Design review of a nanobody against a PadR family transcriptional regulator

Target, a PadR family transcriptional regulator from the DPANN group: MANKRGRVVGSLIRDNVVELLYFMEKSHAYEIAKTYKKVFGPISIRSVYYNLKKGQELGIFEVKEIQKVEGNFSWGSTAQRICYGLTDKAEPKINPKLKDIITKARSN

Starting nanobody, numbered sequentially along the chain: DVQLQESGGGLVQAGGSLRLSCAASGSILSFIEVGWWRQAPGKEREFVARIIDGGPPDLADSVKGRFTISIDSAENTLALQMNRLKPEDTAVYYCFAVGDLSYWGQGTQVTVSS

Predicted complex (target, then binder):
């Protein structure tokens, strides 16, 4: 077995998430999916979540913050917003055209 | 707000069985991940079992072959069947779900006596 396979579709999605997180700095899976859709086209929240988990395993992403979320939790439940960001191992391409697009996408 | 509520905990002798259930206020099938974590006294919360949509059940090595996780879509519940229980399984067990946020239940106590 000489080398790993070349890039696959999931790898492309993960590269796009790397670009998003470079400019967003940190974000939750739902916001990443919303922004991804506006910048790169259709994607499911599940695909984003899978790529975040896989990227954590690969050391590309890490949890930057866990925010407790207040709400009406009469059952004693709690909720958290888990914000992901890049590690030093990530290799963003840093496409400057994406900065303005991402900033605009987040505002709406 | 999404809410989760565990039930089925209690005291059981070693070698025994318990079935935990987690009710959700929203559709259990709408979550991208559902699962169980546990926390023993003085320890950090540890992973037990999960189902990620589109994938097979994933269980911690310490419980493989003894625990089974399943979704009952008709009852809108997540279940954890725990067999051949050991004293080291003693912990508070938490239902966990990932959707727009990560949600935790209040927890249910499982105590396994020798």
């Amino acid at each position: 077995m000489a080398n790993k396979r070349g890039r696959v579709v999931g790898s492309l999605i993960r590269d796009n998430v790397v670009e998003l997180l470079y400019f967003m700095e940190k974000s939750h899976a739902y916001e990443i999916a919303k922004t991804y859709k506006k910048v790169f086209g259709p994607i499911s929240i599940r695909s984003v979540y899978y790529n975040l988990k896989k990227g954590q395993e690969l050391g590309i992403f890490e949890v930057k913050e866990i925010q407790k979320v207040e709400g009406n939790f009469s059952w004693g439940s709690t909720a958290q917003r888990i914000c992901y960001g890049l590690t030093d191992k990530a290799e963003p391409k840093i496409n400057p055209k994406l900065k303005d697009i991402i900033t605009k996408a987040r505002s709406n | 707000d999404v809410q989760l509520q565990e039930s089925g905990g209690g005291l059981v002798q070693a070698g025994g069985s318990l079935r935990l259930s987690c009710a959700a206020s929203g559709s259990i099938l709408s979550f991208i991940e559902v699962g169980w974590w546990r926390q023993a006294p003085g320890k950090e919360r540890e992973f037990v079992a999960r189902i990620i949509d589109g994938g097979p059940p994933d269980l911690a090595d310490s419980v493989k072959g003894r625990f089974t996780i399943s979704i009952d879509s008709a009852e809108n519940t997540l279940a954890l069947q725990m067999n051949r229980l050991k004293p080291e399984d003693t912990a508070v067990y938490y239902c966990f779900a990932v959707g727009d946020l990560s949600y935790w239940g209040q927890g249910t106590q499982v105590t396994v006596s020798s």

All structures and effects on binding here are computed predictions, not measurements.

Variant 1. With G99E and L101I, predicted affinity falls far below that of the starting design, the initial running best. In the binder's CDR3, G99 has no stable contact, while L101 rests against target V69, Q80 and R81. The variant cannot be placed reliably on the target, so its contacts are unknown and either swap could be responsible.

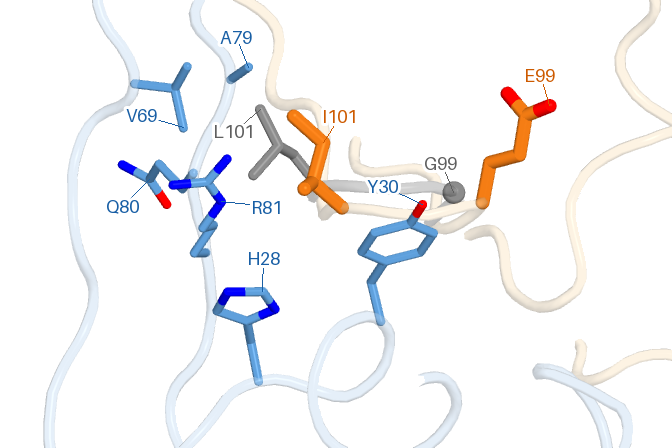
G99E and L101I, with old side chains in gray, new ones in orange, and target H28, Y30, V69, Q80 and R81 in blue. In every panel, a dashed line is a polar contact in that particular model; the text follows the consensus of the predictions, so the two can differ.

Variant 2. The binder carrying D100E and S102P is predicted to bind far more weakly than the running best. In CDR3, D100 only grazes target Y30, but S102 lies against target I82 and pairs its backbone with that of target Q80. No dependable complex emerges. Proline lacks an amide hydrogen and may disrupt this pairing, although its effect is not isolated.

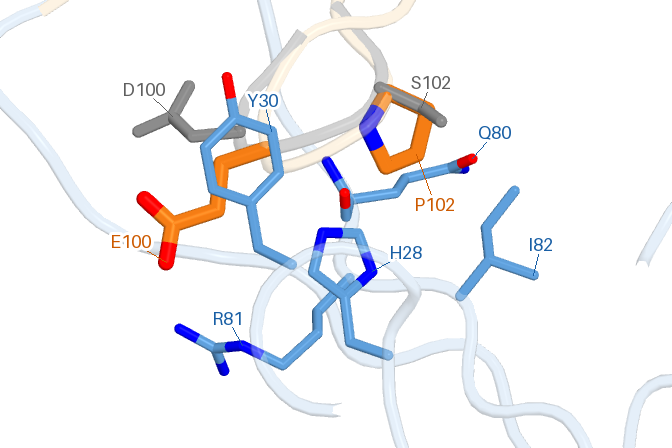
D100E and S102P, overlaid on the earlier pose, with target H28, Y30, Q80 and I82.

Variant 3. For G99D with S102D, predicted binding deteriorates sharply. Both swaps add carboxylates to CDR3, one replacing a glycine with no lasting contact and the other the serine beside target Q80 and I82. The binding mode becomes uncertain, leaving no new contacts to explain the loss.

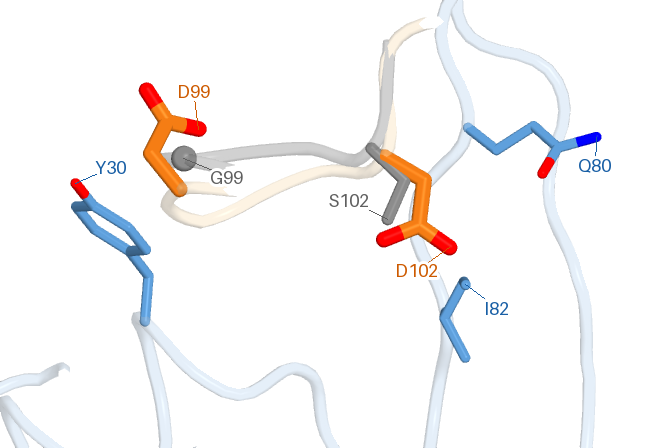
G99D and S102D, overlaid on the earlier pose, with target Y30, Q80 and I82.

Variant 4. Against the running best, D53E with L101K is predicted to make a much poorer binder. The first swap lengthens the CDR2 side chain that forms a salt bridge with target R46. The second puts a charge where leucine meets target V69, Q80 and R81. Either could disturb the fit, but the modelled complex is too uncertain to tell.

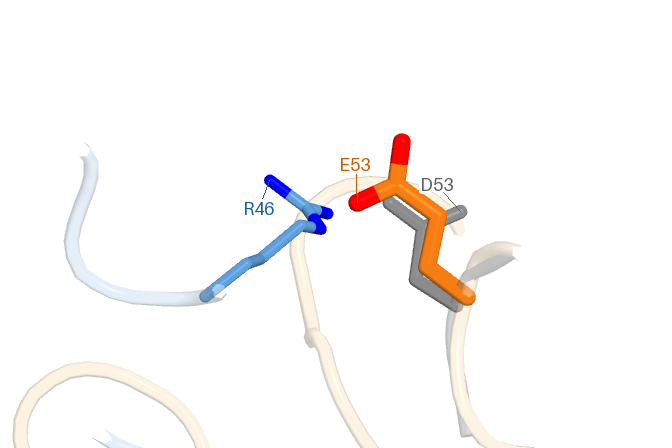
D53E, overlaid on the earlier pose, with target R46.

Variant 5. Once L101G and S102D are introduced, the modelled interaction weakens greatly. Glycine removes the side chain that lies against target V69, Q80 and R81, while aspartate alters the neighboring position by target I82. The variant finds no convincing placement. Lost packing and a looser CDR3 are plausible causes.

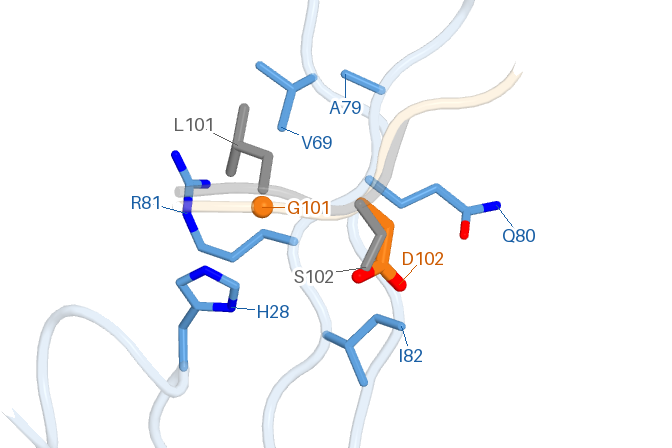
L101G and S102D, overlaid on the earlier pose, with target V69, Q80, R81 and I82.

Variant 6. The computed effect of I32L with D53W on binding is favorable, and both swaps carry forward. In CDR1, L32 keeps the isoleucine's contacts with target I45, R46 and Y49. In CDR2, W53 gives up the salt bridge but still lies against target R46, and an aromatic ring is a good partner for arginine's flat, charged end. Binder I52 now reaches target Y49 and K53, and binder L101 reaches target A79. Broader packing on the helix may outweigh the lost charge pair, though neither swap can be credited alone.

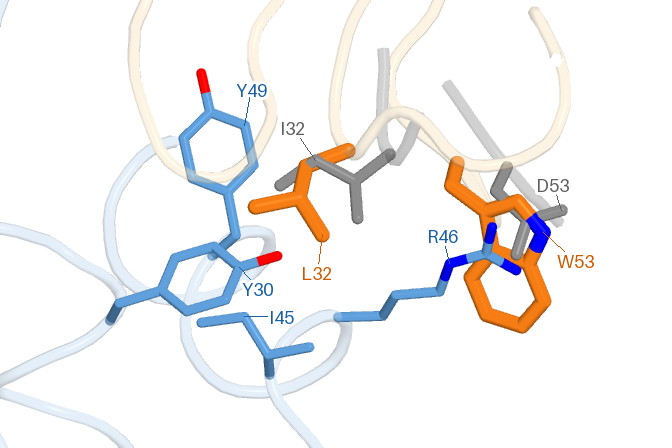
I32L and D53W with target Y30, I45, R46 and Y49.

Variant 7. With L32I and V98T, predicted affinity drops far below the running best. Binder L32 and V98 both touch target Y49, and the variant has no reliable pose. Since isoleucine at position 32 makes the same contacts as leucine in the starting design, suspicion leans toward threonine's hydroxyl in a hydrophobic contact, but the swaps are not tested separately.

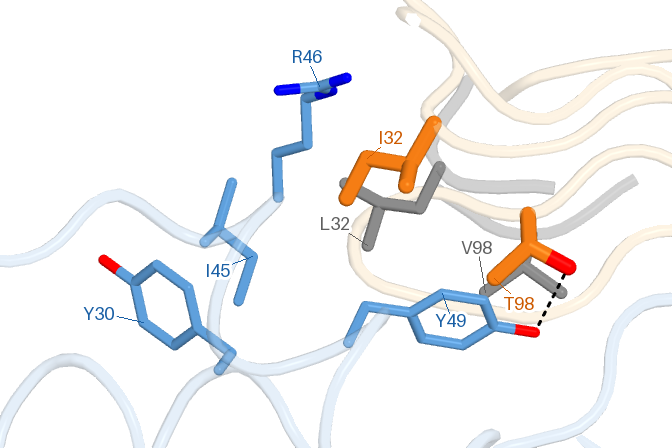
L32I and V98T with target Y30, I45, R46 and Y49.

Variant 8. The binder carrying L32I and S102Q is expected to bind far more weakly than the running best. The reversion changes side-chain branching against target I45, R46 and Y49, while glutamine adds length beside target Q80 and I82. Either shape may fit poorly, and no trustworthy complex is available to distinguish them.

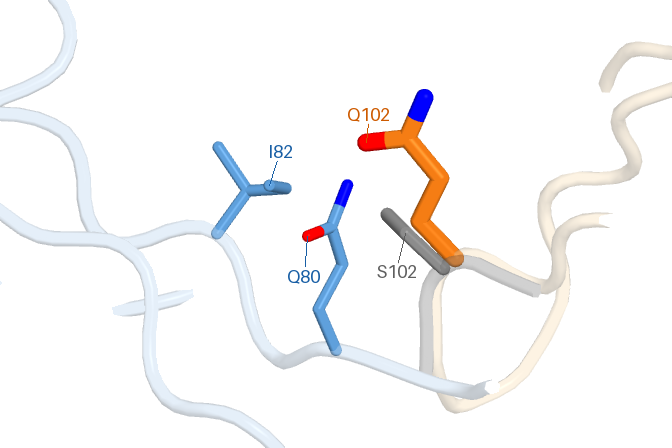
S102Q with target Q80 and I82.

Variant 9. For F31L with S102D, predicted binding improves, making this the running best. In CDR1, F31 only brushes target R46, whereas L31 hydrogen-bonds to it through the binder's backbone. D102 keeps the serine's backbone pairing with target Q80 and its packing against target Q80 and I82, and adds hydrogen bonds to target H28 and the backbone of I82. Binder F96 also gains contact with that isoleucine. In exchange, binder D1 loses its hydrogen bond to target N72, and binder L101 leaves target A79 and Q80. The new polar contacts plausibly help. S102D also appears in variants 3 and 5, so those losses likely reflect its partner swaps or the earlier background.

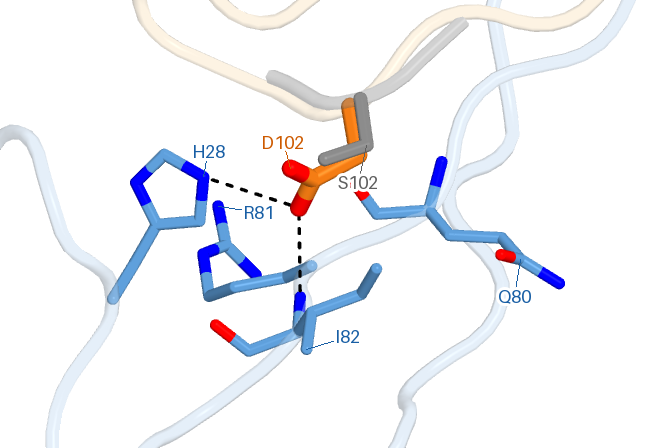
S102D with target H28, Q80, R81 and I82.

Variant 10. Against the running best, L32R with G99R is predicted to give a far poorer binder. Binder L32 sits against target I45, R46 and Y49, and binder G99 skims target H28 and Y30. The variant has no clear binding mode. An arginine at position 32 may be repelled by target R46, and one at 99 may be too bulky.

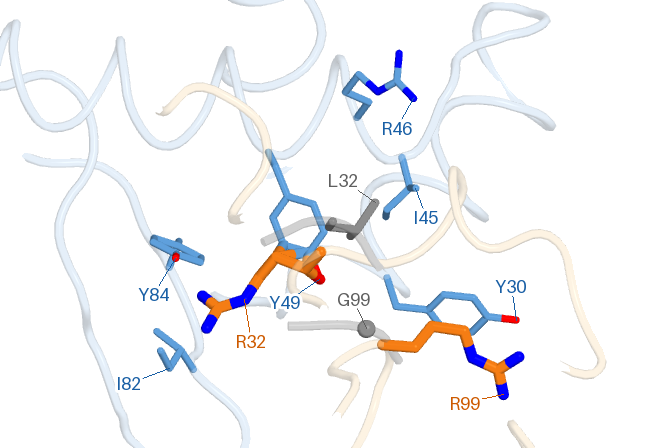
L32R and G99R with target Y30, I45, R46, Y49, I82 and Y84.

Variant 11. Once L101G and Y103F are introduced, the computed interaction weakens severely. These CDR3 swaps remove the leucine that meets target V69 and R81, and the hydroxyl of the tyrosine that meets target F73 and A79. The new contacts cannot be assigned. A second loss involving L101G suggests that the leucine matters, without clearing Y103F.

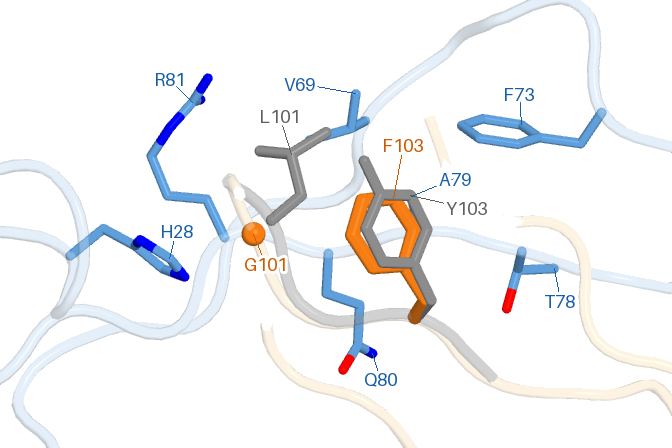
L101G and Y103F, overlaid on the earlier pose, with target V69, F73, A79 and R81.

Variant 12. The predicted effect of E33L with Y103H is strongly unfavorable. In CDR1, E33 both touches and hydrogen-bonds to target Y49, and a leucine side chain cannot supply that bond. Histidine offers target F73 and A79 a smaller, more polar ring than tyrosine. Both changes could cost binding, but there is no dependable pose to confirm it.

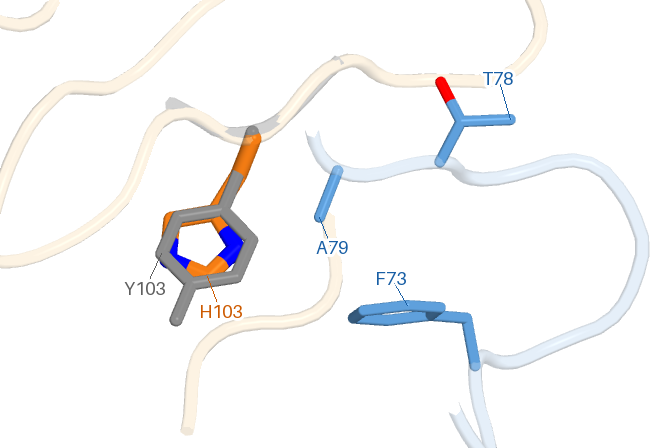
Y103H, overlaid on the earlier pose, with target F73, T78 and A79.

Variant 13. With W53D and D100Y, modelled affinity is greatly diminished versus the running best. Binder D53 still touches target R46 and restores the salt bridge, while Y100 meets target Y30 as the aspartate does. Binder L101 regains target A79 and Q80. However, binder I52 loses target Y50, binder F96 loses target I82, and binder D102 loses its hydrogen bond to target H28. The salt bridge apparently cannot compensate, though either swap could drive these shifts.

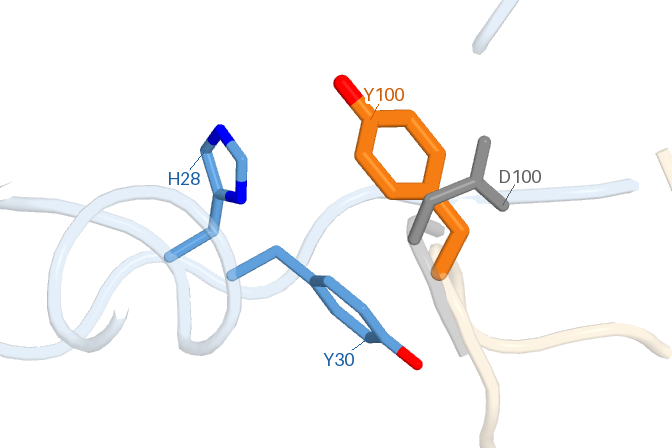
D100Y with target H28 and Y30.

Variant 14. The binder carrying L31S and F96K is predicted to bind more weakly than the running best. Neither new residue holds a stable contact, so position 31 loses its backbone hydrogen bond to target R46, and position 96 in CDR3 no longer touches target I82. Binder D102 also loses its hydrogen bonds to target H28 and I82 and its packing against Q80, although binder L101 recovers target A79 and Q80. Loosening around target I82 may explain part of the decline.

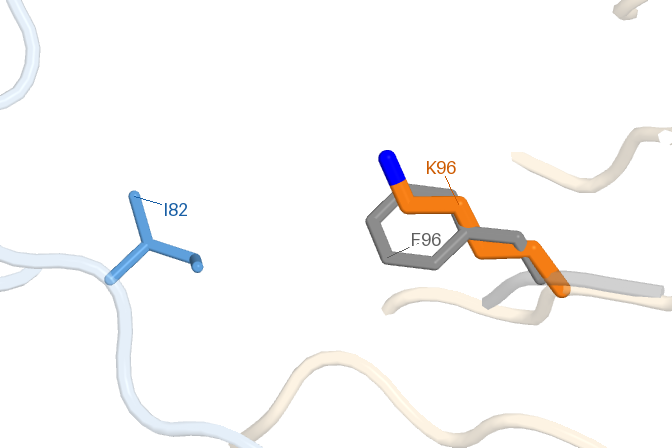
F96K with target I82.

Variant 15. For L31F with L32H, predicted binding deteriorates steeply. Beforehand, the backbone of binder L31 bonds to target R46 and binder L32 nestles against target I45, R46 and Y49; afterward, the complex is poorly defined. Earlier running bests accommodate F31, so a polar histidine in the leucine's place is the likelier cause.

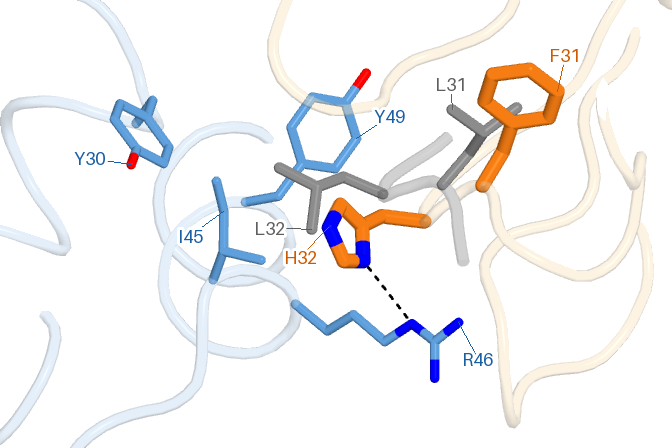
L31F and L32H with target Y30, I45, R46 and Y49.

Variant 16. Against the running best, L29E with G99S is predicted to make a better binder, and both swaps are kept. In CDR1, E29 retains the leucine's backbone hydrogen bond to target R46. Binder S99, like the glycine, only grazes target H28 and Y30. The contacts do not explain the gain, although longer-range attraction between the glutamate and target R46 is one possibility.

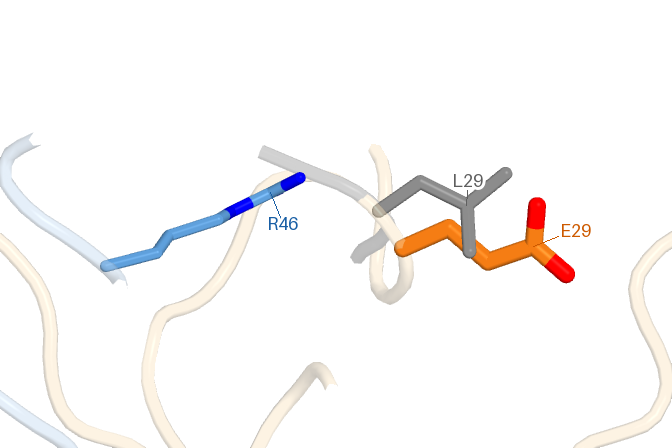
L29E with target R46.

Variant 16 is the best design overall and is predicted to bind far better than the start. It carries L29E, F31L, I32L, D53W, G99S and S102D, and its interface is modelled with confidence.

Final sequence: DVQLQESGGGLVQAGGSLRLSCAASGSIESLLEVGWWRQAPGKEREFVARIIWGGPPDLADSVKGRFTISIDSAENTLALQMNRLKPEDTAVYYCFAVSDLDYWGQGTQVTVSS

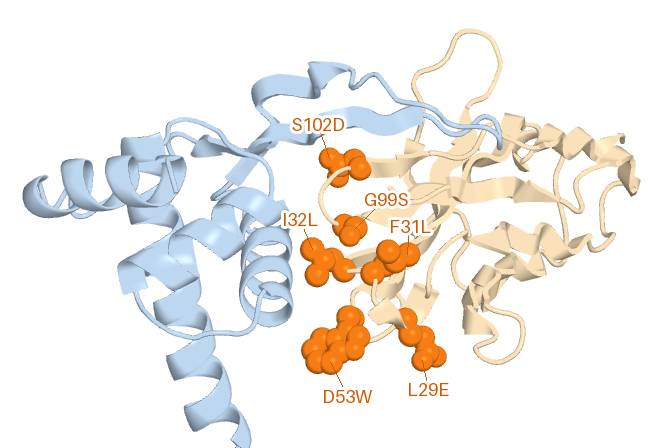
The whole final complex, with the target in pale blue, the binder in pale orange and side chains that differ from the start as orange spheres.

On the target helix bearing I45, R46, Y49, Y50 and K53, the predictions favor mostly hydrophobic packing, supplied by binder L32, I52, V98 and an aromatic W53. Binder E33 adds a hydrogen bond to target Y49, and the backbone of binder E29 adds one to target R46.

Along the target strand from T78 to I82, they favor backbone pairing through binder positions 102 and 104, with a short hydrogen-bonding aspartate at 102 that also reaches target H28. Hydrophobic side chains surround it: binder F96 on target I82, binder L101 on target V69 and R81, and binder Y103 on target F73 and A79. The binder's framework also holds the target loop from F73 to S77 through D1, Q3, L4, Q5, S25 and Q106, none of which is varied.

The predictions disfavor designs with a charge at binder position 99, where glycine and serine are accommodated, and those with polar or charged replacements at 32, 96 or 98. They also argue against proline or glutamine at 102 and for caution in replacing E33, W53, D100, L101 or Y103. Every variant combines two swaps, so each single-position preference remains an inference.